Minibinder design against 2-amino-4-hydroxy-6-hydroxymethyldihydropteridine pyrophosphokinase from Bacteroidales

Target sequence: MHNVFIAFGTNMGNRRRMIEYALILCSDLIGKVVALSEIRASMPVGYDSDHEYLNGVFHLETRLEPEDILARCMAIERELGRVRTPGAGYEDRPIDLDILFYDDAIISKDNLVIPHPRMHERRFVIEPMNDLAPDFVHPTLKKSMKQLLDELNAN

Starting binder sequence: MKKLKNTKFSKEEIIILELAVDLKAAEGKEGLKTIKKIAKRNSKEIAENVDYIEENATEEELEEIFEALEKQRQ

The structures and outcomes described here are a model's predictions, plausible but not checked by measurement.

1. L19->F/T34->D. In the binder's second helix, L19 lay against target Y21 and L25, while T34, in its third, touched target L29. The model rated this mutant less likely to bind than the start. F19 also reached target L80, and D34 sat near the like charge of target E79. Bulk or repulsion could have been responsible.

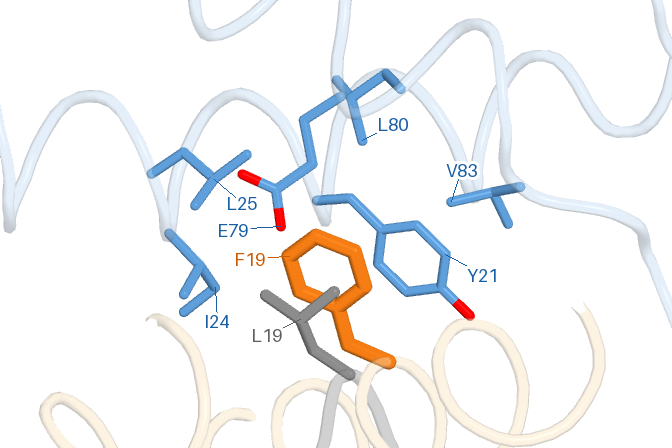
L19->F near target Y21, L25 and L80, with the old side chain gray, the new one orange and target residues blue. These views use one predicted model apiece and draw its polar contacts as dashes; the description keeps to bonds found in a majority of the models.

2. E12->Q/I15->E. Both sites were in the second helix, where E12 grazed target I24 and I15 nestled against target E20, Y21 and I24. Binding became much less likely, by the model. Q12 had no lasting contact, and E15 kept only target E20. Trading a hydrophobic contact for two neighboring acids probably hurt, though Q12 may have contributed.

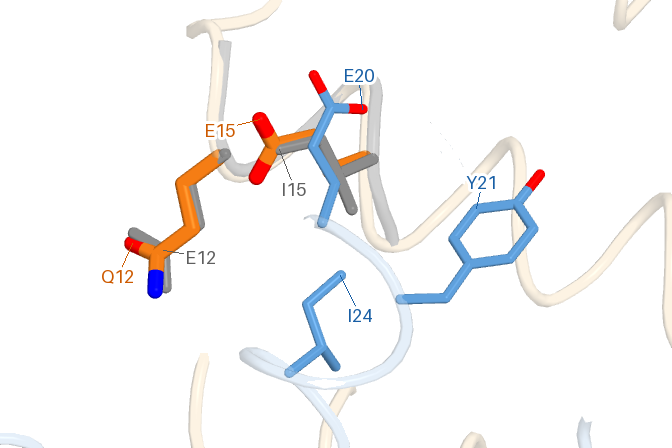
E12->Q/I15->E with target E20, Y21 and I24.

3. L19->Y. The leucine rested on target Y21 and L25. By the model, the mutant was less likely to bind than the start. The tyrosine added target L80 and V83, but binder E18 lost its salt bridge to target R17. The ring may have been too large to fit without disturbing its neighbors.

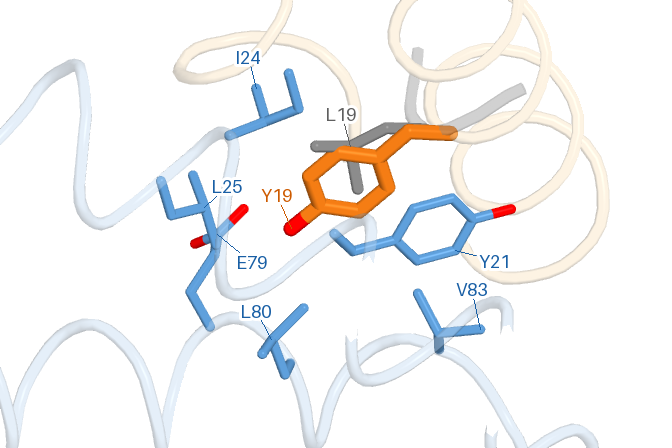
L19->Y among target Y21, L25, L80 and V83.

4. I15->N. The isoleucine covered target E20, Y21 and I24. This replacement lowered the modelled likelihood of binding. N15 hydrogen-bonded to target E20 but let go of the other two, suggesting that a polar bond was poor compensation for hydrophobic packing.

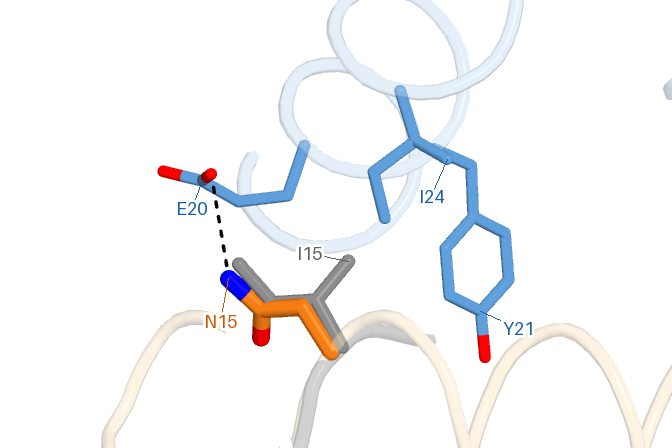
I15->N with target E20, Y21 and I24.

5. I35->G. This third-helix isoleucine only brushed target I24. The model judged the mutant less likely to bind, so the start remained the best design so far. G35 made no steady contact, and binder I15 slipped off target I24. Glycine, a poor helix former, may have removed support for the binding face.

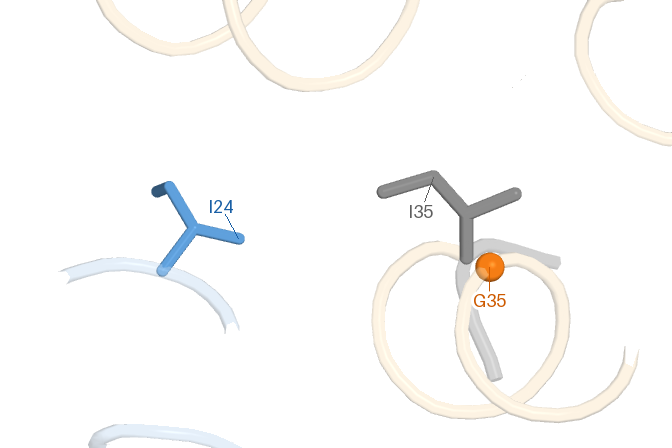
I35->G near target I24.

6. E54->K. E54, in the fourth helix, had no steady contact with the target. The mutant was more likely to bind, by the model, and became the best design so far. K54 made no contact either, although elsewhere binder A26 met target R82 and the backbone of binder G31 hydrogen-bonded to target E79. The contacts did not reveal how the distant charge reversal helped.

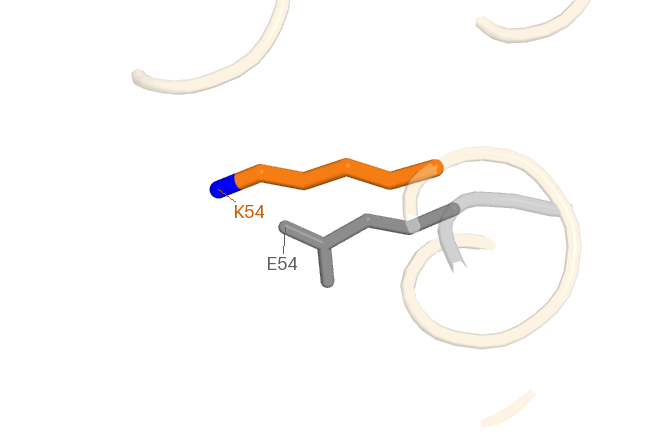
E54->K, with no target residue close enough to draw.

7. E18->Y/I35->K. In the second helix, E18 leaned on target Y21 and made a backbone hydrogen bond to it, while I35 skimmed target I24. Predicted binding was far less likely than for the best design so far. The model could not place the mutant reliably, leaving no contacts to interpret. Removing an acid near target R17 or putting a charge at hydrophobic position 35 might have been the cause.

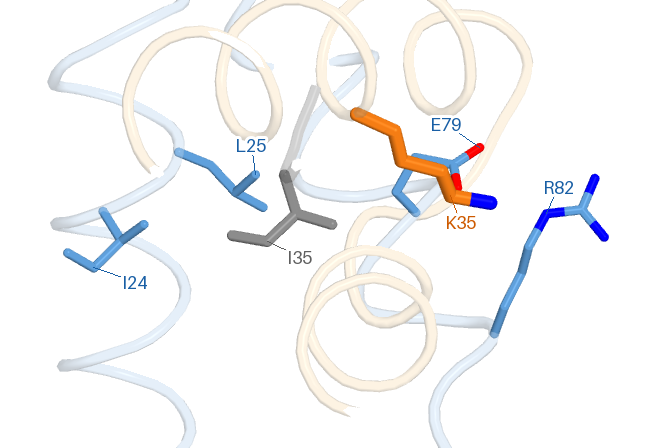
I35->K, overlaid on the earlier design's pose, with target I24, L25, E79 and R82.

8. L19->A/E70->P. L19 touched target Y21 and L25, and E70, in the fifth helix, formed a salt bridge with target R17. The model found this pair much less likely to bind. No dependable binding arrangement emerged. Alanine probably left a hydrophobic gap, while proline removed the acid and may have broken the helix.

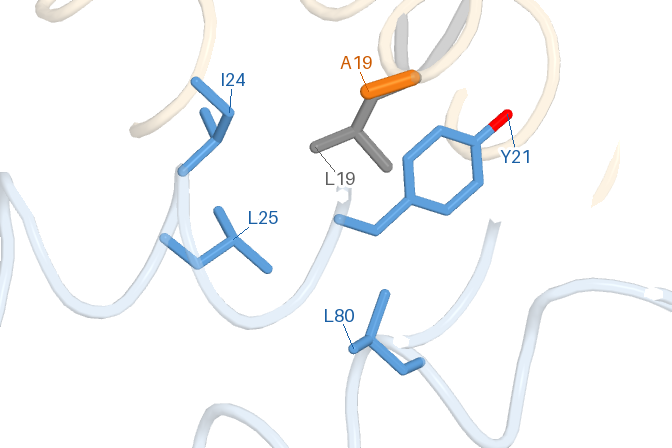
L19->A, overlaid on the earlier design's pose, with target Y21, I24, L25 and L80.

9. A26->K/E30->S. A26, late in the second helix, touched target R82, and E30, in the third, lightly met target E79. The modelled chance of binding fell sharply. K26 still lay against target R82, while S30 had no regular partner. A long, positive side chain beside an arginine was a plausible liability, but was not tested alone.

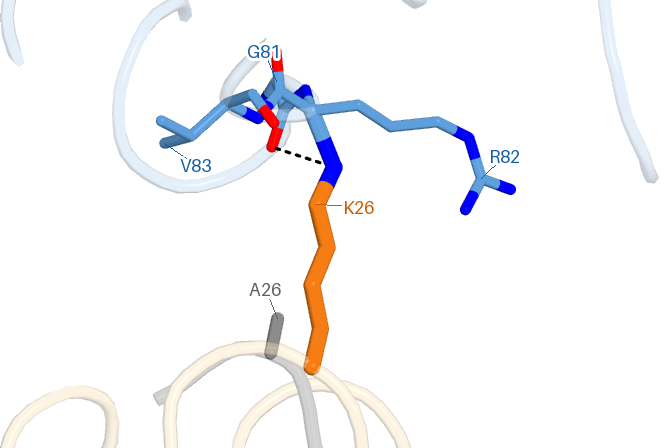
A26->K beside target G81, R82 and V83.

10. L23->Y. This second-helix leucine made only glancing contact with target E79 and V83. The mutant came out less likely to bind in the model. Y23 pressed more fully on both, but binder T34 lost target L25. The ring may have nudged the neighboring helix out of place.

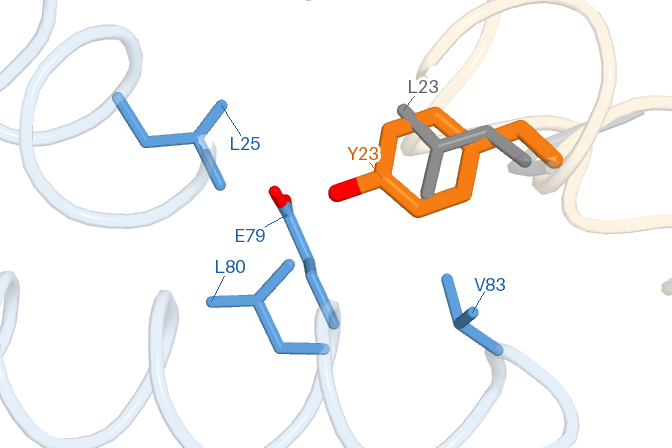
L23->Y with target L25, E79, L80 and V83.

11. I15->V/F66->V. I15 sat on target E20, Y21 and I24, and F66, in the fifth helix, lay against target R17. Together the replacements made binding much less likely, by the model. V15 kept all three partners, whereas V66 had none. Losing the broad ring against the arginine was the more visible change, although the shorter side chain at 15 could also have mattered.

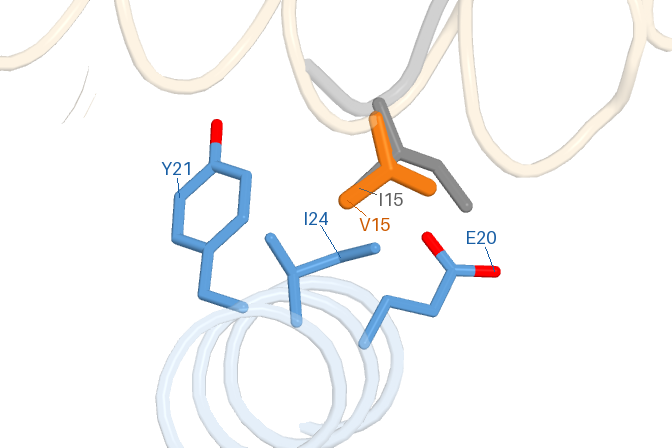
I15->V with target E20, Y21 and I24.

12. E12->M. The glutamate was just within reach of target I24. The model considered this mutant far less likely to bind. M12 settled onto target I24, while binder G31 lost its hydrogen bond to target E79 and binder E27 approached that same acid. These shifts did not clearly explain so large a drop.

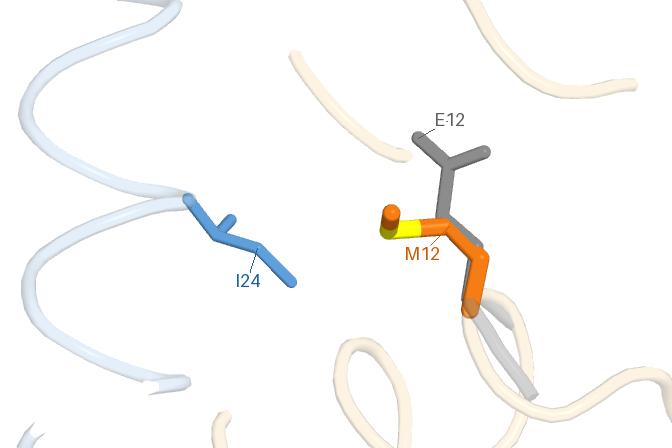
E12->M beside target I24.

13. L19->F. The leucine contacted target Y21 and L25, and this time was replaced alone. Binding was less likely than for the best design so far, by the model. F19 added target I24 and L80, but binder E18 came off target Y21. As with tyrosine, the ring seemed to gain contacts at its neighbors' expense.

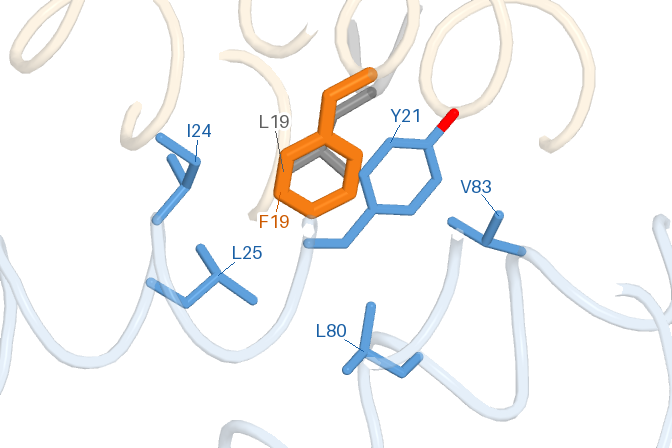
L19->F among target Y21, I24, L25, L80 and V83.

14. A26->G/T34->L. A26 rested on target R82, and T34 on target L25, D28 and L29. By the model, this mutant was more likely to bind, and both replacements joined K54 in the best design so far. G26 only grazed target R82 and R84, L34 kept target L29, and binder L23 moved onto target R82 and V83. Leucine may have suited its hydrophobic partner, or glycine may have made room near the target's loop.

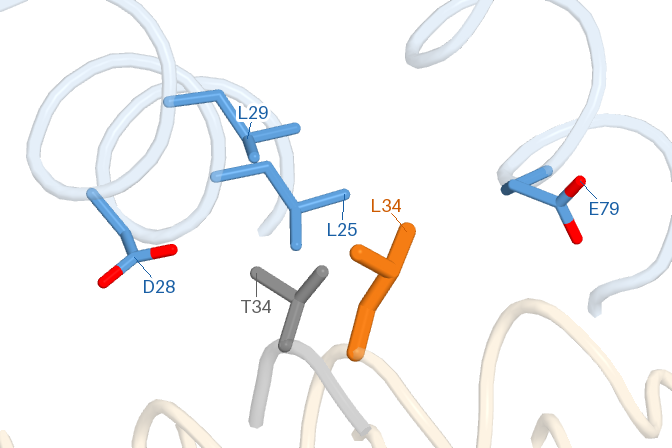
T34->L with target L25, D28, L29 and E79.

15. D22->E/E63->K. In the second helix, D22 hydrogen-bonded to target Y21 and touched target V83, while E63, in the fifth, had no steady partner. The predicted likelihood of binding rose, and the best design so far took on both replacements. E22 kept the old contacts, formed salt bridges with target R17 and R93, and hydrogen-bonded to target T85 and the backbone of R84. K63 merely brushed target P86, which binder V21 and A25 now also met. The longer acid's reach was the likeliest explanation, though it was not separated from K63.

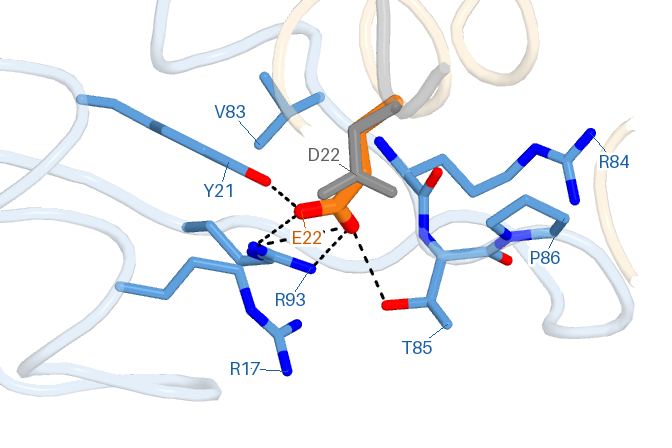
D22->E with target R17, Y21, R84, T85 and R93.

16. I15->T/E18->R. I15 lay across target E20, Y21 and I24, while E18 paired with target R17 and touched Y21. The mutant was much less likely to bind, according to the model. T15 retained only target I24, and R18 ended up faintly touching target S27, suggesting a shifted binder. Repulsion from target R17 and weaker hydrophobic packing could both have contributed.

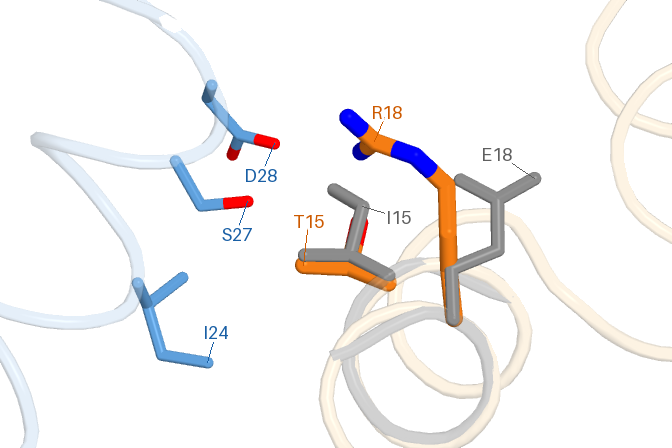
I15->T/E18->R, with the old binder overlaid on the new pose, near target I24, S27 and D28.

17. V21->Y/F66->Q. Binder V21, in the second helix, touched target P86, and F66 spanned target R17, T85 and P86. The model made this mutant less likely to bind than the best design so far. The binder's new tyrosine hydrogen-bonded to target R84, which Q66 scarcely reached, and binder E22 lost its hydrogen bonds to target Y21 and the R84 backbone. Giving up the nonpolar contacts around the proline probably unsettled this network.

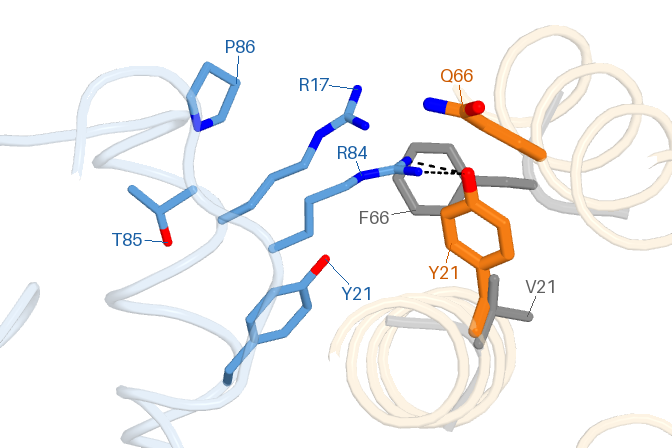
V21->Y/F66->Q in the binder, with target R17, Y21, R84, T85 and P86.

18. E12->L/L19->Y. E12 lay at the edge of target I24, and L19 against target Y21 and L25. Binding was far less likely, by the model. L12 packed against target I24, and Y19 added target L80 and V83, while binder E18 lost target Y21. Tyrosine here and a hydrophobic residue at 12 had each been unfavorable alone, so both probably contributed.

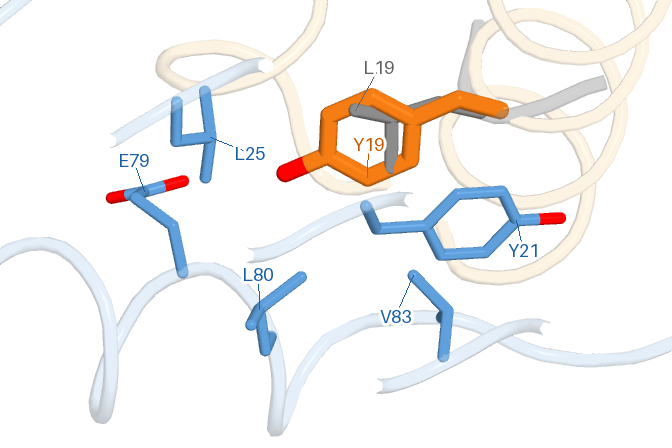
L19->Y with target Y21, L25, L80 and V83.

The best design overall was mutant 15, carrying D22->E/A26->G/T34->L/E54->K/E63->K. The model was confident in its interface and rated it far more likely to bind than the start.

Final binder sequence: MKKLKNTKFSKEEIIILELAVELKAGEGKEGLKLIKKIAKRNSKEIAENVDYIKENATEEELKEIFEALEKQRQ

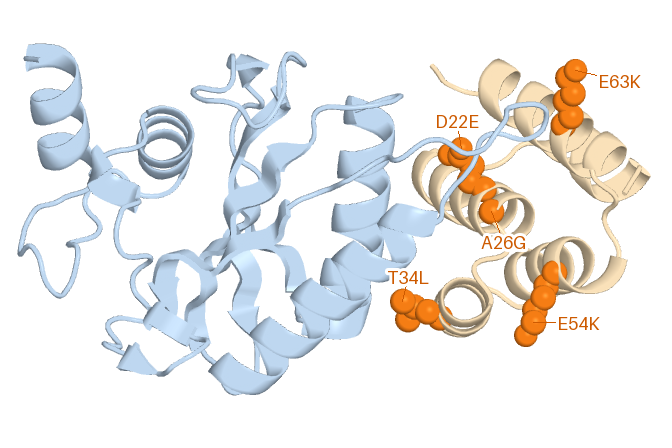
The final complex, with the target pale blue, the binder pale orange and side chains that differ from the start as orange spheres.

The predictions favored medium-sized aliphatic side chains over the target's hydrophobic patch of Y21, I24, L25 and L29, supplied by binder I15, I16, L19, L34 and I38. Around it they favored complementary charges: binder E18, E22 and E70 against target R17, binder R41 against target D28, and binder R73 against target E20. At the target's loop, the preferred design had E22 reaching target R84, T85 and R93, binder E59 pairing with target R84, and nonpolar V21, A25, L62 and F66 surrounding target P86.

The predictions disfavored aromatic rings at binder positions 19 and 23, a polar residue at 15, glycine at 35, and replacement of E12, even when the new side chain touched more of the target. Mutants that removed binder E18, F66 or E70, or put lysine at 26 or aspartate at 34, were also predicted to be less likely to bind, though each carried a second replacement.